# Editing a nanobody against a thioesterase domain-containing protein

The target was a thioesterase domain-containing protein from Gammaproteobacteria: MNWQDIKQPPFNDHLGVKIDEWQEGRVVISVTVLPEHLNSHGVPHGGFITTLIDIAGSYCGLYCPYPNRRRKSLTLSLTTNFTGRAKTNQLTAIGKLTSSGHKIFYSYTEVYDSVGTLLATGQMTMRYQTGSEP

Starting nanobody, numbered sequentially along its chain: QVQLVESGGGMVQPGGSLRLSCAASGFIFSYNDMHWVRRAPGKGPEWVSTIDAVDSFASYADSVEGRFTISRDNAKNTLYLQMNSLKPEDTALYYCAKESDNPREEGLKYWGQGTQVTVSS

Predicted structure:
């Protein structure tokens, strides 16, 4: 699969999400924080960070090596723990598959700024769309 | 209420072609991934193909790749399956289907009545 040519969902494109690395069980995404992404304290909104966890936590289970296939999933649960405040406007989310069955997968995501500040961690439970299981 | 109605089945010889249609109503068709599934005699359901709602990306089971083409017409709320180079093992009742709107419900919830495809010499 040439993941660099894959069209992302419109919401992810609208947010400016870039996929930097993608392989079975792991994804790295990045984004530049813009003024419209900030909360009233001038740091990335908690919902914006949670969105990055949702995206990376999903993508890490969705790598598909076959060009005639696409893996898709539905979110069953998402939990975010906020652990720090961003010091830079370049954020990276690293999603990793922690467990996978035939229909259900679990992921763990960490979000960092460009100087290594851990902003949040998140855990997700996902279900593969029927017909797109690995 | 979701309604899916398949048509276009029939009898053909090996190597023949058929085009199946599925008329959809009772939901926003353009928001939904749509699927074709088949049931051969004495067998459980087999996923055949999926077309994505957002970009119309088409996925196929290995057994039909290169021979079948899924498509959709969102203006007509209609799903299609063009089946070329048909083989006896393609003989089955063909259904269009969609998933539940509830993400906790596993599998394809809504099915049509099916259309019979029979490939025999």
């Amino acid at each position: 699969m040439n993941w660099q040519d894959i069209k992302q969902p419109p919401f992810n494109d609208h947010l400016g999400v870039k996929i930097d690395e993608w392989q079975e069980g792991r994804v790295v995404i990045s984004v530049t924080v813009l003024p419209e992404h900030l909360n009233s304290h001038g740091v990335p909104h908690g919902g914006f960070i949670t969105t990055l966890i949702d995206i990376a936590g999903s993508y890490c289970g969705l790598y598909c090596p076959y060009p005639n296939r696409r893996r898709k999933s539905l979110t069953l649960s998402l939990t975010t723990n906020f652990t720090g405040r961003a010091k830079t406007n370049q954020l990276t989310a690293i999603g990793k598959l922690t467990s996978s069955g035939h229909k259900i997968f679990y992921s763990y995501t960490e979000v960092y700024d460009s100087v290594g500040t851990l902003l949040a961690t998140g855990q997700m439970t996902m279900r593969y769309q029927t017909g797109s299981e690995p | 209420q979701v309604q899916l109605v398949e048509s276009g089945g029939g009898m053909v010889q090996p190597g023949g072609s058929l085009r199946l249609s599925c008329a959809a109503s009772g939901f926003i068709f353009s928001y939904n991934d749509m699927h074709w599934v088949r049931r051969a005699p004495g067998k459980g359901p087999e996923w055949v193909s999926t077309i994505d709602a957002v970009d119309s990306f088409a996925s196929y089971a290995d057994s039909v790749e290169g021979r079948f083409t899924i498509s959709r017409d969102n203006a007509k709320n209609t799903l299609y399956l063009q089946m070329n180079s048909l083989k006896p093992e393609d003989t089955a009742l063909y259904y269009c289907a969609k998933e539940s709107d509830n993400p906790r419900e596993e599998g394809l919830k809504y099915w049509g009545q099916g259309t019979q495809v029979t490939v025999s010499s």

All structures and binding effects here were predicted by computation, not measured.

1. The first step changed T to V at position 50, D to A at 52, E to Q at 106 and L to I at 108. It was computed to be neutral, so the starting design remained the template, the best design so far. In CDR2, A52 gave up the aspartate's salt bridges to target R70 and K72, while V50 only grazed target Q129. In CDR3, Q106 and I108 made marginal contact. A new salt bridge from binder E65 to target R69 may have helped compensate.

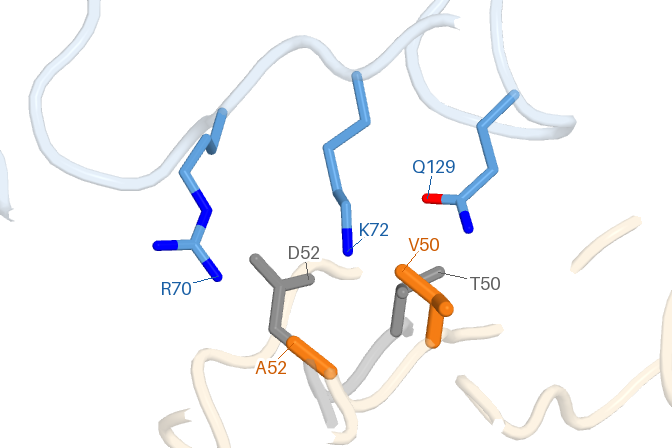
D to A at position 52 and T to V at 50, with old side chains gray, new ones orange, and target R70, K72 and Q129 blue. These views use one predicted model apiece and draw its polar contacts as dashes; only those that persist from model to model count as bonds in the text.

2. Changing D to Y at position 33, S to Q at 59, E to N at 99 and P to E at 103 gave a large predicted loss. In the template, D33 of CDR1 paired with target K72, and both it and E99 of CDR3 hydrogen-bonded to target Q129. Removing these acids plausibly hurt, but the variant could not be placed reliably and no edit was isolated.

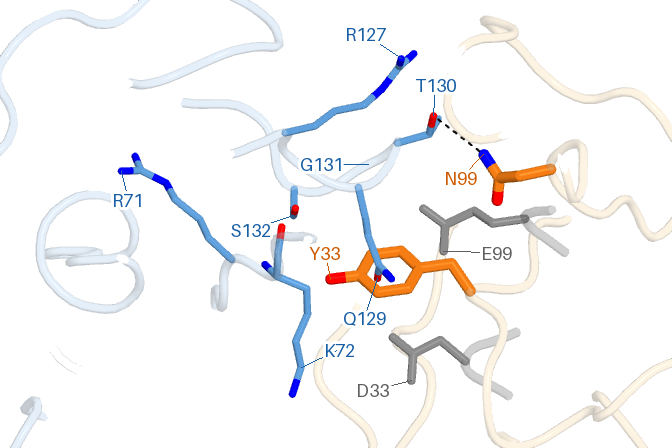
D to Y at position 33 and E to N at 99, near target K72, Q129 and T130.

3. A single edit, F to D at position 57, was computed to be unfavorable. The CDR2 phenylalanine had rested against target loop residues R69 and R70. An acid might seem a natural partner for arginines, yet no dependable binding geometry emerged. Arginine also offers a flat face and a hydrocarbon stem, which the ring probably exploited.

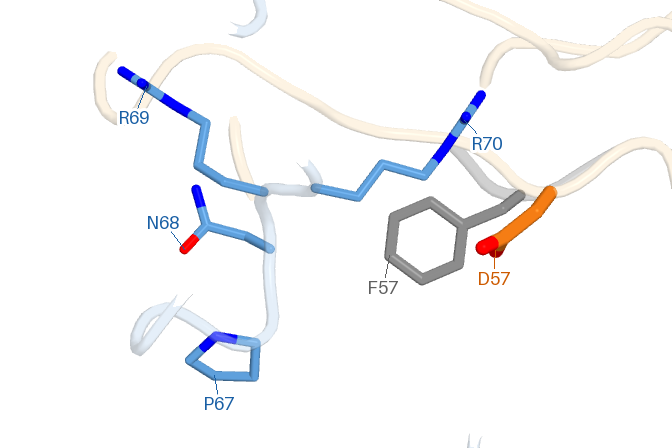
F to D at position 57, beside target N68, R69 and R70.

4. Changing G to E at position 107 brought a predicted gain, and this variant became the template. The CDR3 glycine had only brushed target R127 and T130. Glutamate formed a salt bridge with target K103, and both hydrogen-bonded to and lay against target T130. The likely benefit was an acid reaching partners that glycine, with no side chain, had left unused.

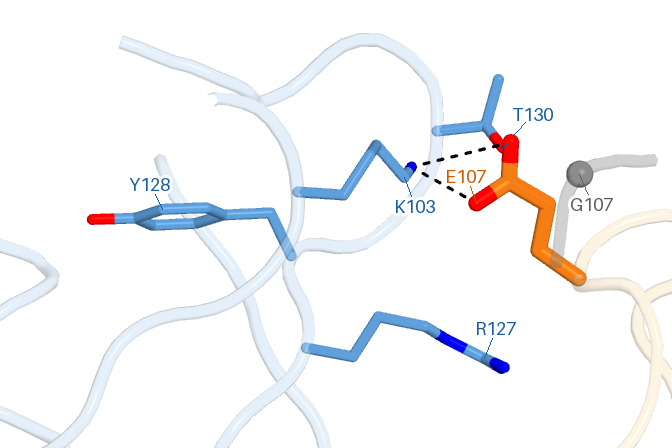
G to E at position 107, with target K103, R127 and T130.

5. This step edited CDR2: D to S at position 52, D to I at 55, F to W at 57 and S to V at 59. The predicted loss was large. The edits removed acids paired with target R70 and K72 and enlarged the ring beside target R69. Poorer charge matching was a plausible cause, though the new complex was too uncertain to confirm it.

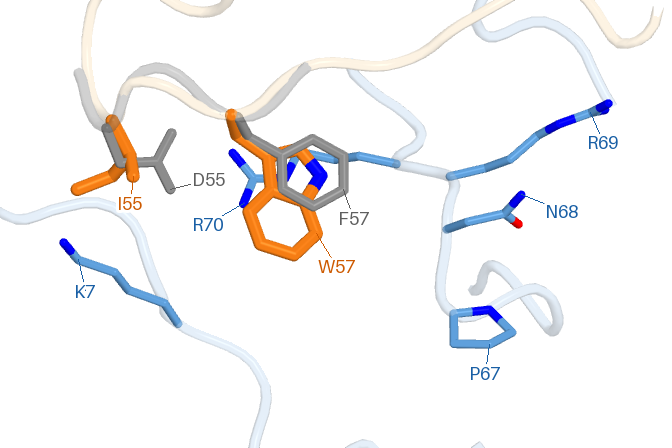
F to W at position 57 and D to I at 55, overlaid on the earlier design's pose near target K7, R69 and R70.

6. The edit P to F at position 103 was computed to be neutral and was not kept. This CDR3 residue retained its backbone hydrogen bond to target R127, and the ring added hydrophobic contact with target L74 and L76. Losses elsewhere may have cancelled the benefit: binder E99 no longer packed against target Q129, and binder E105 lost its backbone hydrogen bond to R127.

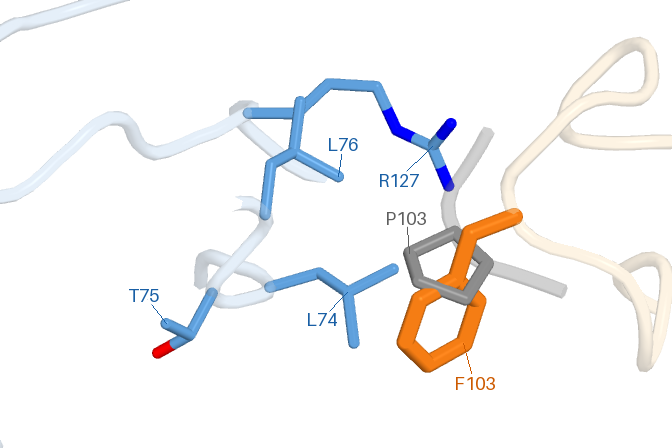
P to F at position 103, with target L74, L76 and R127.

7. Changing Y to L at position 31 left the prediction essentially unchanged, and the template stood. Neither side chain at this CDR1 site made lasting contact with the target, which probably explained the tolerance, although binder E65 and E99 shed some contacts.

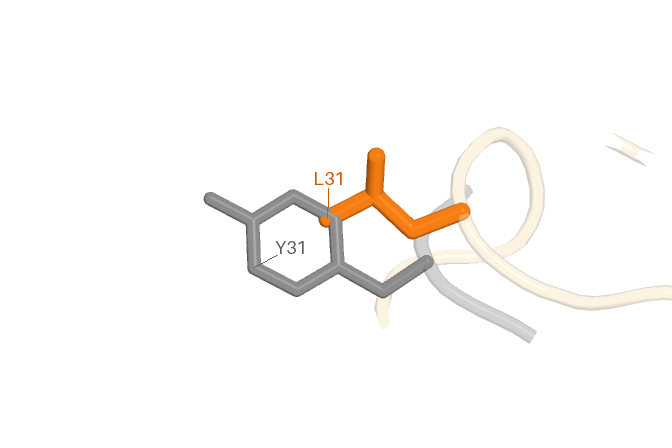
Y to L at position 31, with no target residue near enough to draw.

8. Together, H to Q at position 35, T to V at 50, F to W at 57 and P to L at 103 were computed to be strongly unfavorable. Binder H35 had lain against target Q129, and F57 against target R69 and R70. No trustworthy arrangement was found, so the cause stayed open. Tryptophan at 57 also featured in step 5, but was never tested alone.

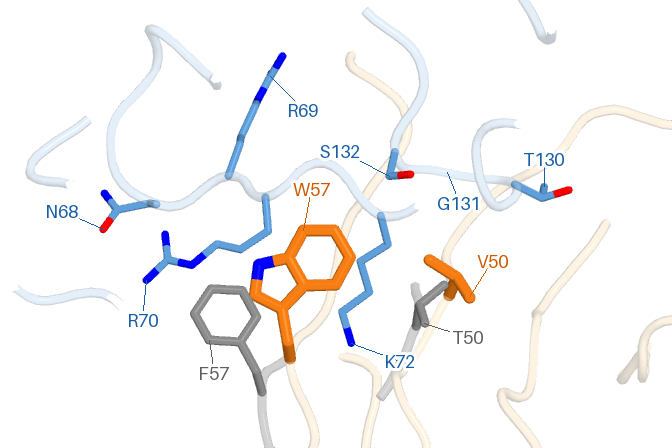
F to W at position 57 and T to V at 50, near target R69, R70, K72 and T130.

9. Changing L to T at position 108 produced neither a predicted gain nor a loss, and leucine stayed. Both CDR3 side chains sat against target T130, suggesting that this contact did not need a large hydrophobic group. Meanwhile, binder E99 shifted its hydrogen bonding from target Q129 to T130.

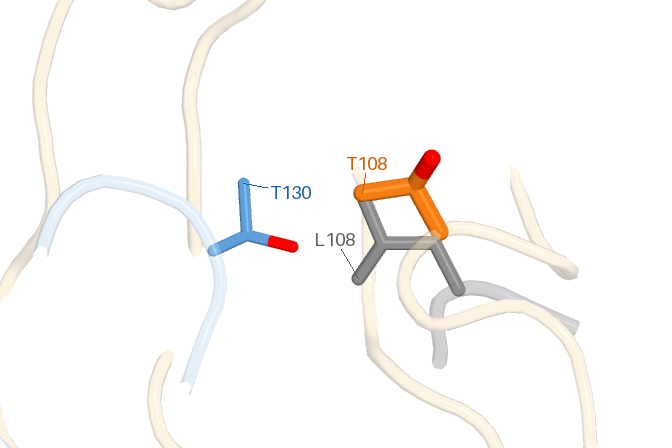
L to T at position 108, beside target T130.

10. The edits V to G at position 54, F to D at 57, R to L at 104 and E to D at 105 led to a large predicted loss. In the template, V54 had touched target P10, R104 had held target L76, and the E105 backbone had bonded to target R127. The variant's contacts could not be assigned. Aspartate at 57, unfavorable alone in step 3, probably contributed.

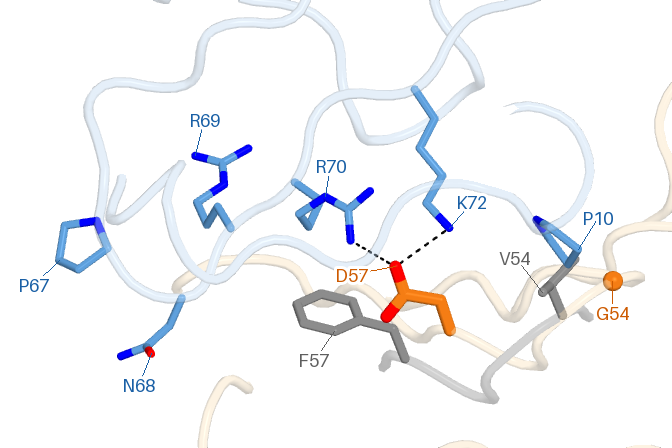
F to D at position 57 and V to G at 54, with target P10, R69 and R70.

11. Next came D to T at position 33, D to G at 52, V to T at 54 and D to H at 55, a set computed to be strongly unfavorable. It stripped away the acids that had paired with target R70 and K72, and no credible complex remained. Step 1 had tolerated losing binder D52, so the cluster seemed to matter more than that one member.

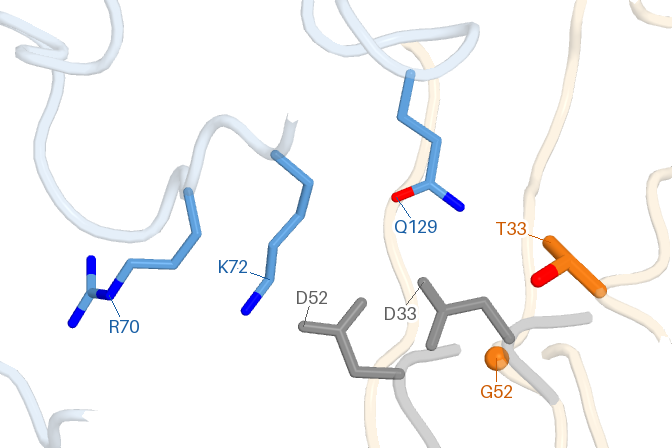
D to G at position 52 and D to T at 33, with target R70, K72 and Q129.

12. Reversing a charge, R to E at position 104, made no appreciable predicted difference and was not adopted. The CDR3 arginine had leaned on target L76 and hydrogen-bonded to its backbone, whereas glutamate found no stable partner. Those contacts evidently added little.

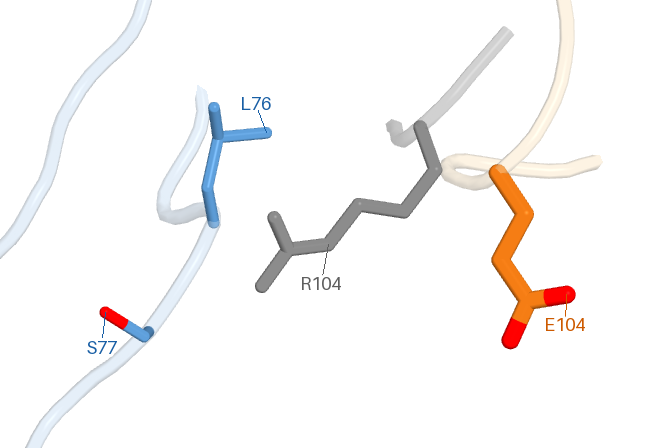
R to E at position 104, near target L76 and S77.

13. Combining I to T at position 28, S to G at 56, P to F at 103 and R to L at 104 was computed to be favorable, and all four edits entered the template. Binder F103 packed against the target strand residue L74 and kept the backbone bond to R127. L104 let go of target L76, and positions 28 and 56 had no persistent contact before or after. Framework E65 gained a salt bridge to target R69, while some other contacts lapsed. Since F103 alone had been neutral, no single edit could be credited, and the contacts did not fully explain the gain.

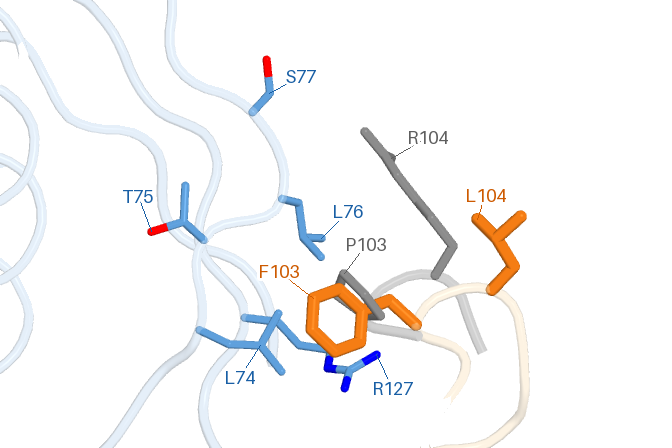
P to F at position 103 and R to L at 104, with target L74, L76 and R127.

14. Changing A to P at position 53, F to D at 57, E to D at 105 and K to D at 109 caused a large predicted loss. Binder D57 did form a salt bridge with target R70, but D52 and D55 lost theirs to it, and E65 lost its bridge to target R69. The new acid may have competed with its neighbors while sacrificing the ring's packing. The other edited residues made no sustained contact.

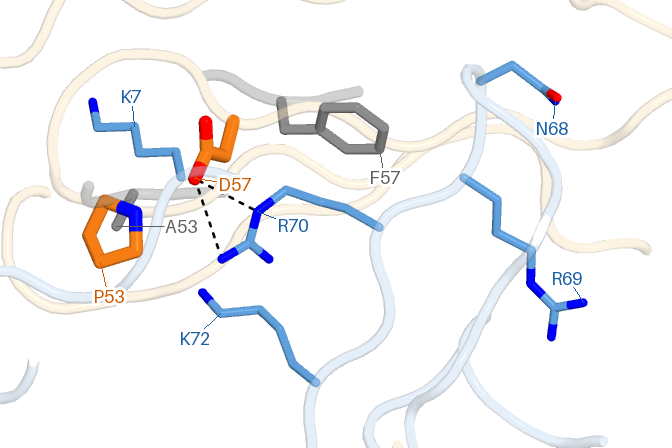
F to D at position 57 and A to P at 53, near target R69, R70 and K72.

15. This step made Y to F at position 31, G to D at 56, F to P at 103 and E to D at 107, for a predicted loss. Proline gave up the packing against target L74. The shorter D107 still reached target K103 and T130 but no longer lay against Q129, and binder E65 lost its bridge to target R69. Positions 31 and 56 stayed out of contact. Thinner CDR3 packing was one possible cause.

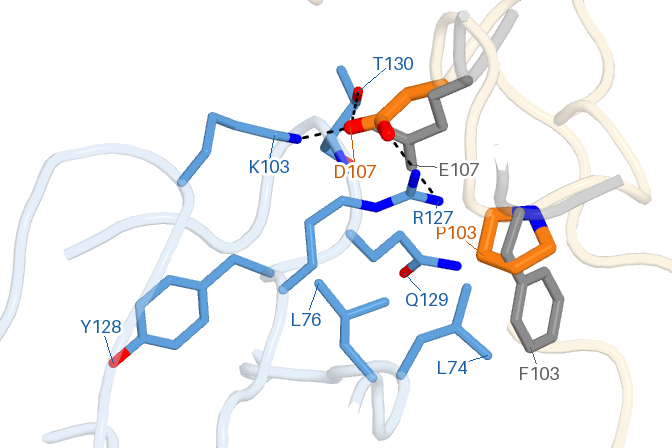
E to D at position 107 and F to P at 103, with target L74, K103, Q129 and T130.

16. The set H to S at position 35, T to I at 50, D to I at 55 and E to S at 107 was computed to be strongly unfavorable. Binder I50 met target Q129 as S35 withdrew from it. I55 traded the salt bridge with target R70 for packing against K7, Q8 and P9, and S107 managed only a hydrogen bond to target K103. The added packing apparently could not replace the lost charge pairs.

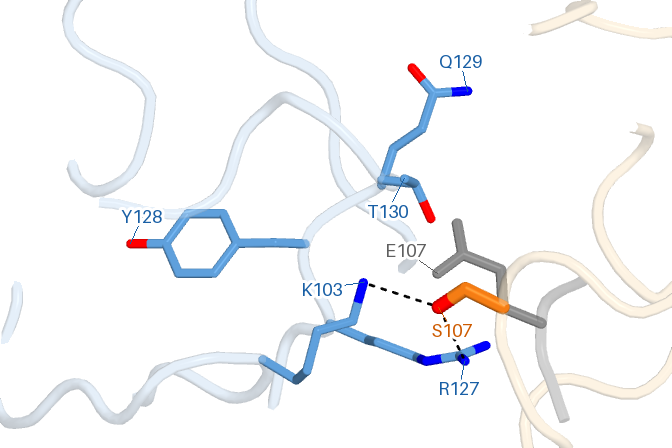
E to S at position 107, near target K103, Q129 and T130.

17. Changing D to I at position 52, D to R at 55, F to Y at 57 and F to P at 103 resulted in a large predicted loss. The edits removed acids facing target R70 and K72, along with the ring on target L74. Binder R55 may also have repelled R70, but the variant's placement was too doubtful to tell.

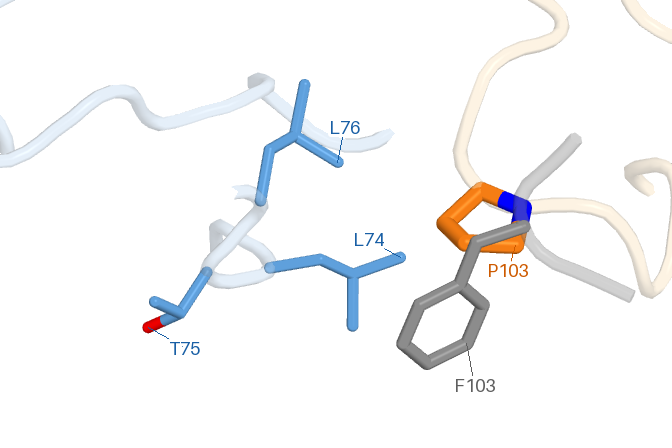
F to P at position 103, beside target L74, T75 and L76.

The best design was the template from step 13. It carried I to T at position 28, S to G at 56, P to F at 103, R to L at 104 and G to E at 107. Its predicted gain over the start was large, and its interface was modelled with moderate confidence.

Final sequence: QVQLVESGGGMVQPGGSLRLSCAASGFTFSYNDMHWVRRAPGKGPEWVSTIDAVDGFASYADSVEGRFTISRDNAKNTLYLQMNSLKPEDTALYYCAKESDNFLEEELKYWGQGTQVTVSS

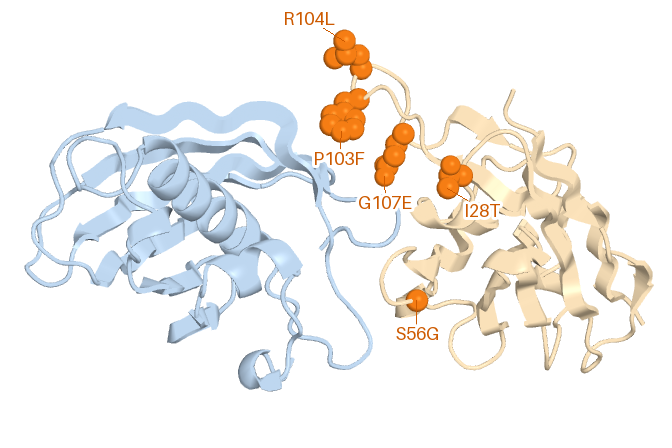
The whole final complex, with the target pale blue, the binder pale orange and side chains that differ from the start as orange spheres.

The predictions favored a binder that met this target's basic loops with well-placed acids. Binder D33, D52 and D55 served target R70 and K72, while framework D62 and E65 served target R69. Glutamate at 107, the only edit to give a predicted gain on its own, engaged target K103 and T130. Around these charge pairs, binder H35 and E99 met target Q129, and W47 covered target T130 and G131.

The predictions also favored phenylalanine at binder position 57, lying against the target's arginines. Phenylalanine at 103 fitted against target L74, though it accompanied a gain only in combination, and binder positions 31, 104 and 108 tolerated the single edits tried. The changes to avoid, by these predictions, were replacing the ring at 57 with aspartate and removing several interface acids at once, even in exchange for new hydrophobic contact.